Student: How does an antibody grip a helical surface where greasy aromatic rings lie among charged side chains and loop backbone that needs hydrogen bonds? That is the problem posed by this site on the secretory immunoglobulin A-binding protein EsiB from Acidithiobacillus thiooxidans.

The target sequence: MNKLVKWAHAGDPAAENALGVHYFYGRGIPKNQQKADIWFRKSAESGNANGAFHLAFAYNFGEGVPTNTHKAVYWWQQSAKDRKK

The starting antibody Fv: VH: EVQLQESGPSLVKPSQTLSLTCSVTGDSVSDHPWSWIRKFPGNKLEYMGYINSSGNTNYHPSLKSRISITRDTSKNQYYLQLNSVTTEDTATYYCARVLESYWGQGTSVTVSS VL: DIVLTQSPATLSVTPGDSVSLSCRASQSIINQLHWYQQKSHESPRLLIKYATESVSGIPSRFSGSGSGTDFTLSINSVETEDFGMYFCQQVLTKPLTFGGGTKLEIK

Tutor: Every structure and outcome here is a computed view of the interface, not a laboratory measurement. H: and L: mark the antibody's heavy and light chains, and residues without a prefix belong to the target. Numbering runs sequentially along each chain.

Student: The first step pairs L:Gln32Leu with L:Lys94Asn. The glutamine, in CDR-L1, rests on Trp76, while the lysine, in CDR-L3, lies against Asn60 and hydrogen-bonds to its backbone. Does this variant lose affinity?

Tutor: No, predicted affinity is about the same, and the starting design remains the running best. The leucine still meets Trp76, the asparagine only grazes Asn60 and Phe61, and H:Leu99 picks up Phe61. Gains and losses may cancel, but the mutations cannot be judged separately.

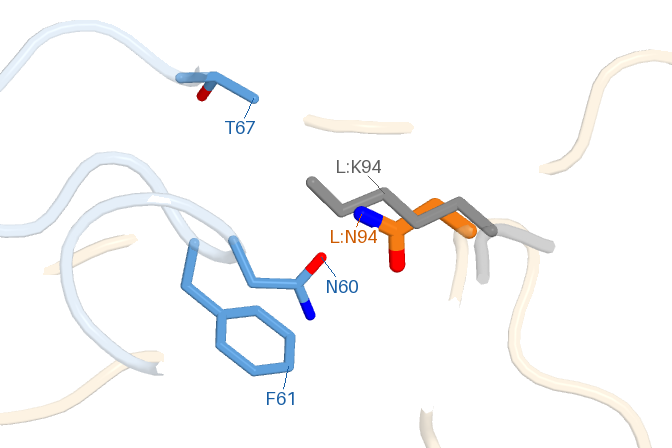
L:Lys94Asn beside Asn60, Phe61 and Thr67, with the old side chain in gray, the new one in orange and target residues in blue. Throughout, dashed lines are the polar contacts of just the one model drawn; the text goes by what most predictions agree on, which may be fewer bonds.

Student: L:Gln32Met replaces the same glutamine on Trp76. Does this variant bind more tightly than the running best?

Tutor: Yes, it is predicted to bind more tightly, and the mutation is carried forward. Methionine keeps the Trp76 contact, and H:Leu99 again reaches Phe61. A flexible, sulfur-bearing chain probably suits the indole ring better than a polar amide does.

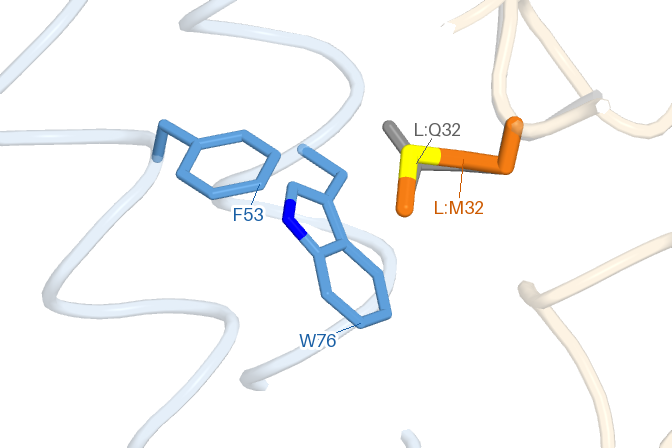
L:Gln32Met with Phe53 and Trp76.

Student: In CDR-L2, L:Tyr50 leans on Phe53. Does L:Tyr50Phe strengthen or weaken the complex?

Tutor: It does neither in the prediction, so tyrosine stays. Phenylalanine meets Phe53 too, suggesting that the hydroxyl adds little. Elsewhere, H:Asp31 stops packing against Lys31.

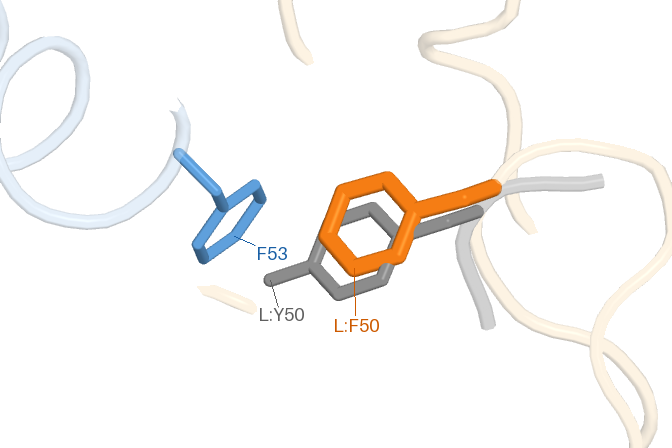
L:Tyr50Phe next to Phe53.

Student: H:Ser101Gly in CDR-H3 comes with L:Pro95Asn in CDR-L3. Neither original residue is in steady contact with the target. Is affinity lost?

Tutor: No, computed affinity is preserved, and the running best is unchanged. The new residues also lack steady contacts. Nearby, H:Asp31 shifts its packing from Lys31 to Tyr25, H:Asn52 replaces H:Pro33 against Glu63, and H:Val98 leaves Phe61, apparently an even trade.

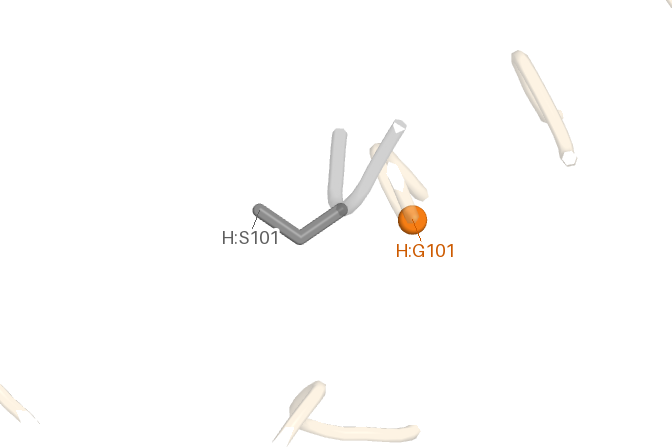
H:Ser101Gly in superimposed designs, with no target residue close enough to draw.

Student: L:Val55, in CDR-L2, has no lasting contact with the target either. Does the L:Val55Met variant bind more tightly than the running best?

Tutor: No, it is predicted to bind less tightly and is set aside. Methionine makes no lasting contact, and H:Glu100 gains a hydrogen bond to Tyr25. The contacts do not explain the decline.

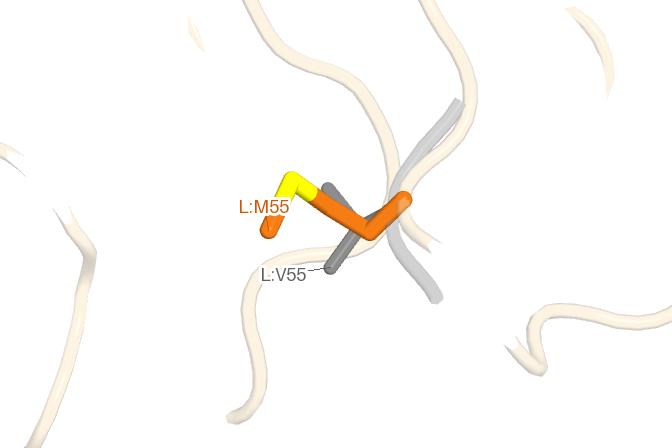
L:Val55Met, with no target residue near enough to show.

Student: H:Asp31, in CDR-H1, lies against Lys31 and forms a salt bridge with it. Does H:Asp31Thr strengthen or weaken the complex?

Tutor: Neither, as modelled, so aspartate stays. Threonine touches Lys31 without the charge pairing. The salt bridge may be worth little because water competes well for both charges.

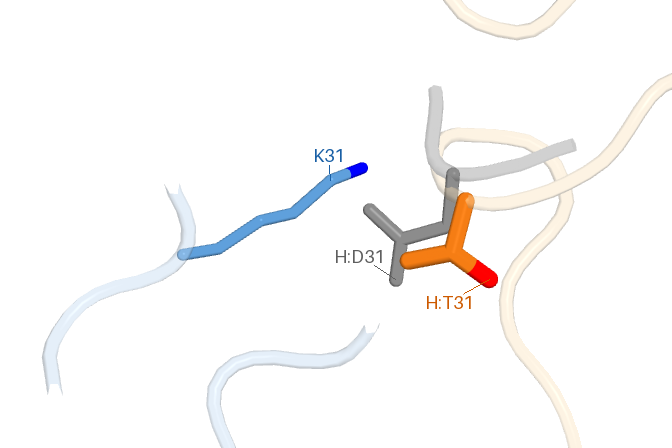
H:Asp31Thr beside Lys31.

Student: H:Leu99 in CDR-H3 contacts Phe57 and Phe61, and L:Ile30 in CDR-L1 contacts Trp76 and Gln77. Does a variant with H:Leu99Val and L:Ile30Thr lose affinity?

Tutor: Yes, predicted affinity falls, and neither mutation is kept. Valine only brushes Phe57, and threonine just skims Val73 and Gln77. Packing also disappears between L:Leu92 and Trp76 and between L:Lys94 and Asn60, while that of H:Asp31 moves from Lys31 to Tyr25. The smaller side chains probably fall short of the rings, though either could be mainly responsible.

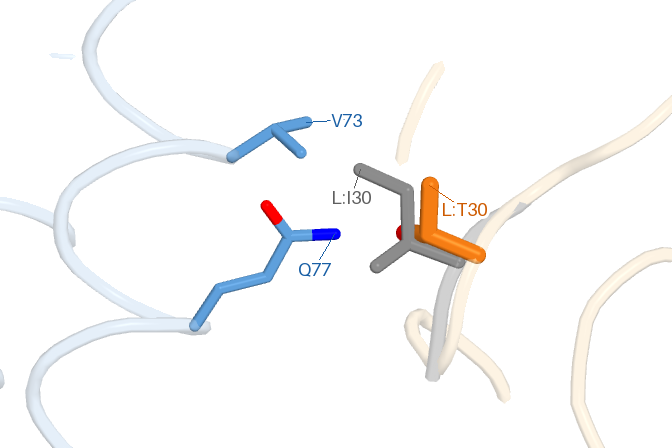
L:Ile30Thr in superimposed designs, with Val73 and Gln77.

Student: What about L:Pro95Asn alone, at that proline with no steady target contact? Is binding tighter than with the running best?

Tutor: Yes, predicted binding is tighter, making this the running best. The asparagine has no steady contact itself. Its neighbour L:Lys94 now hydrogen-bonds to Asn60 through its own backbone, giving up its packing there and its bond to the Asn60 backbone. Removing proline may let the loop settle differently, a benefit that H:Ser101Gly seems to offset in the earlier pair.

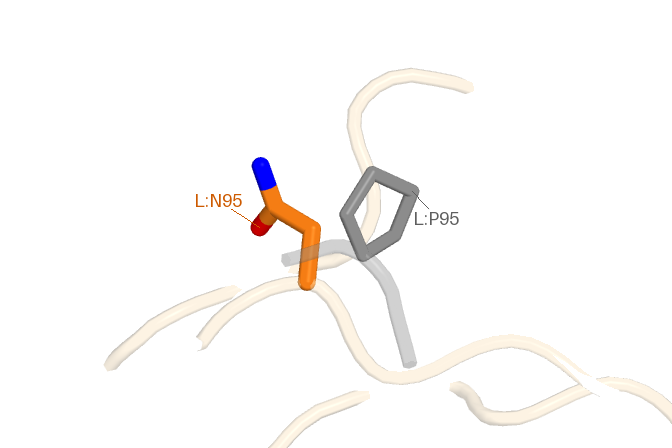
L:Pro95Asn, with no target residue within drawing range.

Student: H:Ser101Pro and L:Val55Met both replace residues without a steady hold on the target. Does the pair strengthen or weaken the complex?

Tutor: It strengthens the modelled complex, and both are carried forward. Neither new residue makes steady contact, but H:His32 gains packing against Tyr25. Proline may stiffen CDR-H3 in a useful shape. However, it is not tested alone, and L:Val55Met alone is unfavorable in an earlier background, so the two may depend on each other.

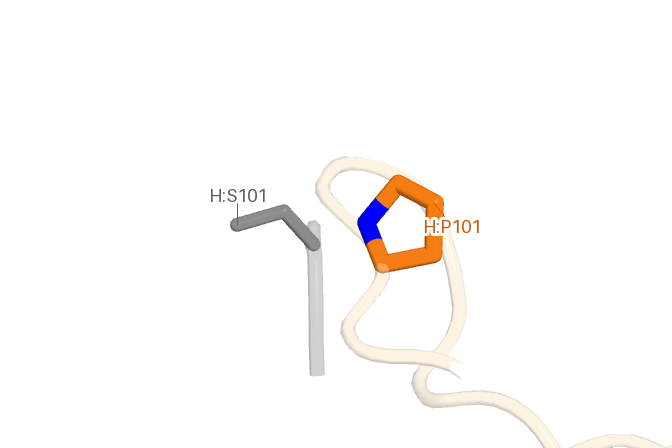
H:Ser101Pro, with no target residue close enough to appear.

Student: In CDR-H2, H:Tyr50 sits against Phe61, and H:Ser53 hydrogen-bonds to Gln33 and Glu63, also engaging Glu63 through its backbone. Do H:Tyr50Asp and H:Ser53Pro together cost affinity?

Tutor: Yes, the predicted loss is large, and the pair is dropped. No reliable binding arrangement emerges, so the new contacts are unknown. Proline lacks both serine's hydroxyl and its backbone NH, and aspartate would put a charge beside a hydrophobic ring. Either could account for the result.

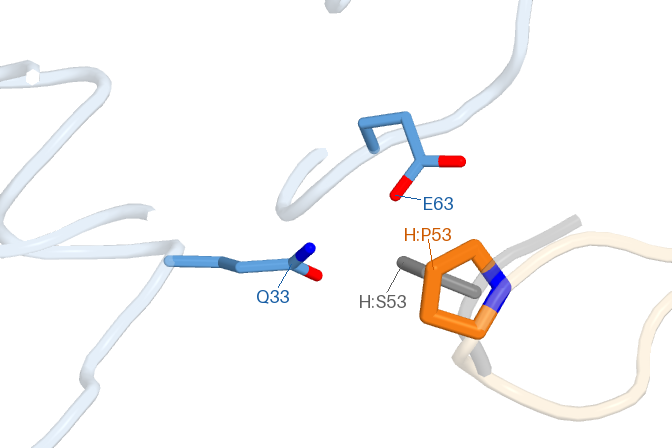
H:Ser53Pro in superimposed designs, with Gln33 and Glu63.

Student: In the same loop, H:Asn52 hydrogen-bonds to the backbone of Phe61 and Gly62. Does the H:Asn52Ile variant bind more tightly than the running best?

Tutor: No, it is expected to bind far less tightly, so asparagine stays. The antibody cannot be placed on the target with confidence. Isoleucine's branched hydrocarbon cannot make those hydrogen bonds, and it may also crowd the target's backbone.

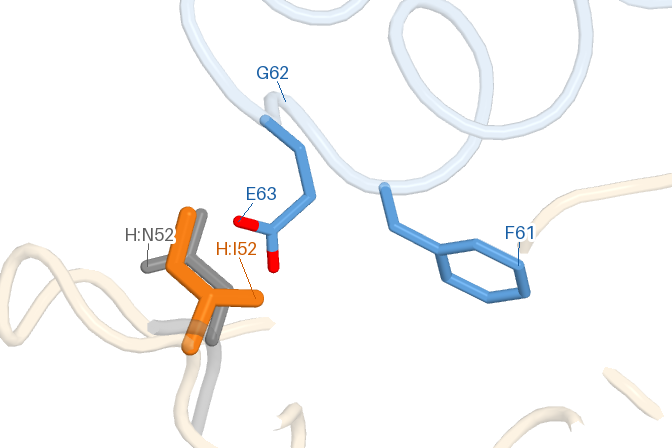
H:Asn52Ile in superimposed designs, with Phe61, Gly62 and Glu63.

Student: In the running best, L:Lys94 now rests on Thr67. Does L:Lys94Tyr strengthen or weaken the complex?

Tutor: It weakens the predicted complex and is not kept. Tyrosine touches both Phe61 and Thr67, and its backbone hydrogen-bonds to Asn60. Those contacts look attractive and leave the decline unexplained.

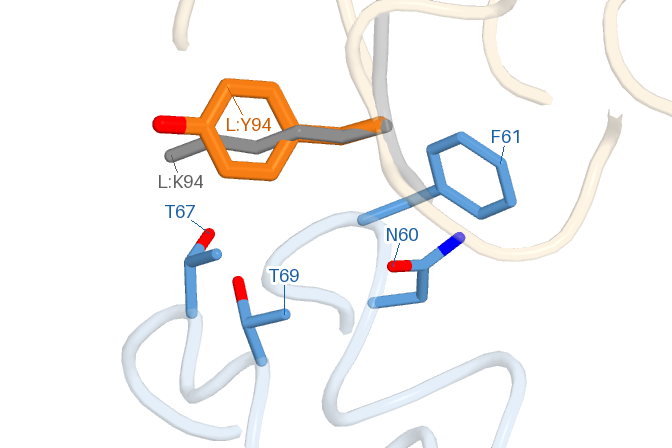
L:Lys94Tyr among Asn60, Phe61, Thr67 and Thr69.

Student: H:Leu99 now spans Phe53, Phe57 and Phe61, while L:Asn31 in CDR-L1 just grazes Ala80. Does combining H:Leu99Tyr with L:Asn31Ile lose affinity?

Tutor: Yes, computed affinity drops sharply, and the running best stands. Tyrosine keeps Phe53 and Phe57 and hydrogen-bonds to His54, but misses Phe61. Isoleucine settles against Ala80, and H:Asp31 leaves Tyr25. A rigid ring may fit the phenylalanine cluster less well than leucine, although the isoleucine could share the blame.

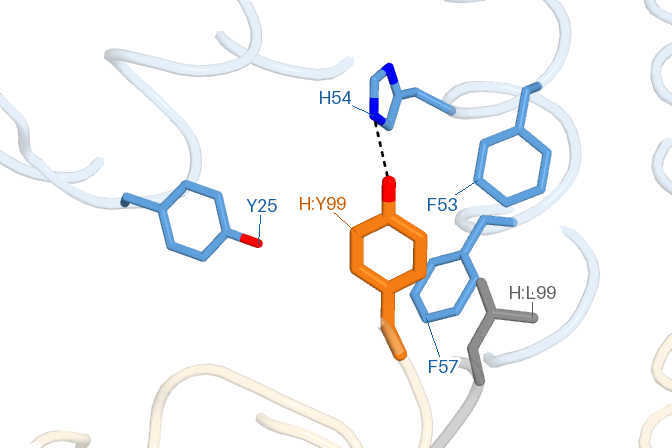
H:Leu99Tyr in superimposed designs, with Tyr25, Phe53, His54 and Phe57.

Student: H:Glu100 in CDR-H3 makes glancing contact with Phe53, as L:Glu53 in CDR-L2 does with Arg83. With H:Glu100Leu and L:Glu53Phe, is binding tighter than with the running best?

Tutor: No, modelled binding is weaker, so both glutamates stay. Neither replacement finds a steady partner, and H:Leu99 loses Phe61. The pair seems to add greasy surface without burying it against the target, and may sacrifice some attraction to Arg83.

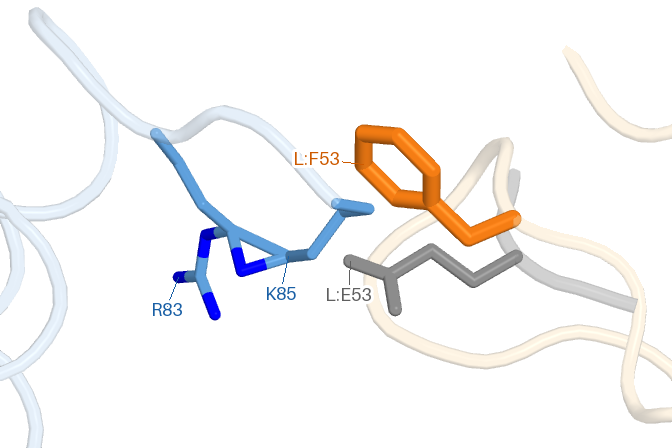
L:Glu53Phe with Arg83 and Lys85.

Student: L:Met32 lies against Trp76. Does L:Met32Leu strengthen or weaken the complex?

Tutor: It greatly weakens the predicted complex, so methionine is retained. Leucine still touches Trp76, but H:Leu99 loses Phe61, and the backbone of L:Leu92 loses its hydrogen bond to Trp76. Shape probably matters beyond hydrophobicity, with unbranched methionine letting its neighbours seat properly. That fits the lack of gain with leucine in the first step, although a second mutation clouds that comparison.

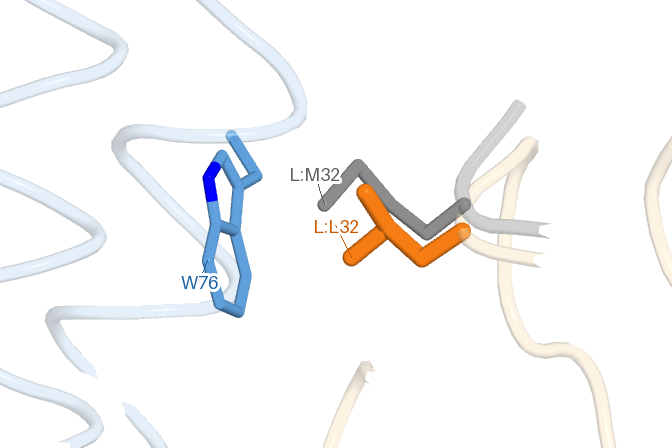
L:Met32Leu beside Trp76.

Student: Which design is best overall?

Tutor: The one carrying L:Gln32Met, L:Val55Met, L:Pro95Asn and H:Ser101Pro. It is predicted to bind far better than the start, with a confidently modelled interface.

Its sequence: VH: EVQLQESGPSLVKPSQTLSLTCSVTGDSVSDHPWSWIRKFPGNKLEYMGYINSSGNTNYHPSLKSRISITRDTSKNQYYLQLNSVTTEDTATYYCARVLEPYWGQGTSVTVSS VL: DIVLTQSPATLSVTPGDSVSLSCRASQSIINMLHWYQQKSHESPRLLIKYATESMSGIPSRFSGSGSGTDFTLSINSVETEDFGMYFCQQVLTKNLTFGGGTKLEIK

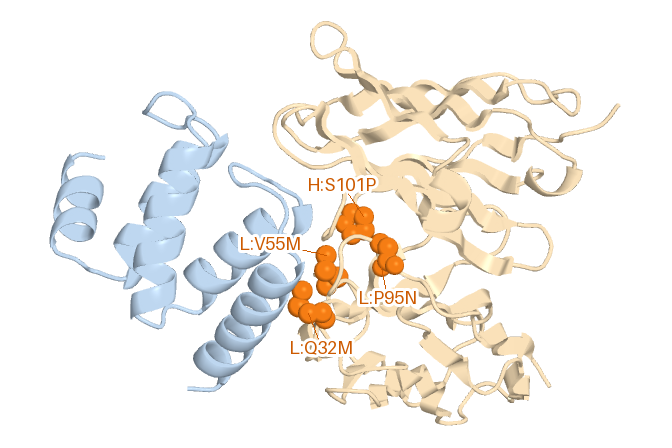
The whole final complex, with the target in pale blue, the antibody in pale orange and side chains that differ from the start as orange spheres.

Student: So what does this target want from a binder?

Tutor: The predictions favor well-fitted nonpolar side chains over two aromatic patches. The cluster of Phe53, Phe57 and Phe61 takes H:Leu99, supported by H:Pro33, H:Tyr50, H:Val98, L:Leu96 and L:Tyr50, where phenylalanine serves equally well. Trp76 takes flexible L:Met32, flanked by L:Ile30 and L:Leu92.

At the polar edge, they favor small hydrogen-bonding residues: H:Asn52 for the backbone of Phe61 and Gly62, and probably H:Ser53 for Gln33 and Glu63. The salt bridge from H:Asp31 appears dispensable. Positions without direct contact matter too, with L:Asn95 favored, and H:Pro101 and L:Met55 favored as a pair.

They disfavor H:Asn52Ile, L:Met32Leu, L:Lys94Tyr and L:Val55Met on its own. From paired mutations, and so less certainly, they also warn against shrinking H:Leu99 or L:Ile30, combining H:Leu99Tyr with L:Asn31Ile, putting charge at H:Tyr50 or proline at H:Ser53, and making the peripheral H:Glu100 and L:Glu53 hydrophobic.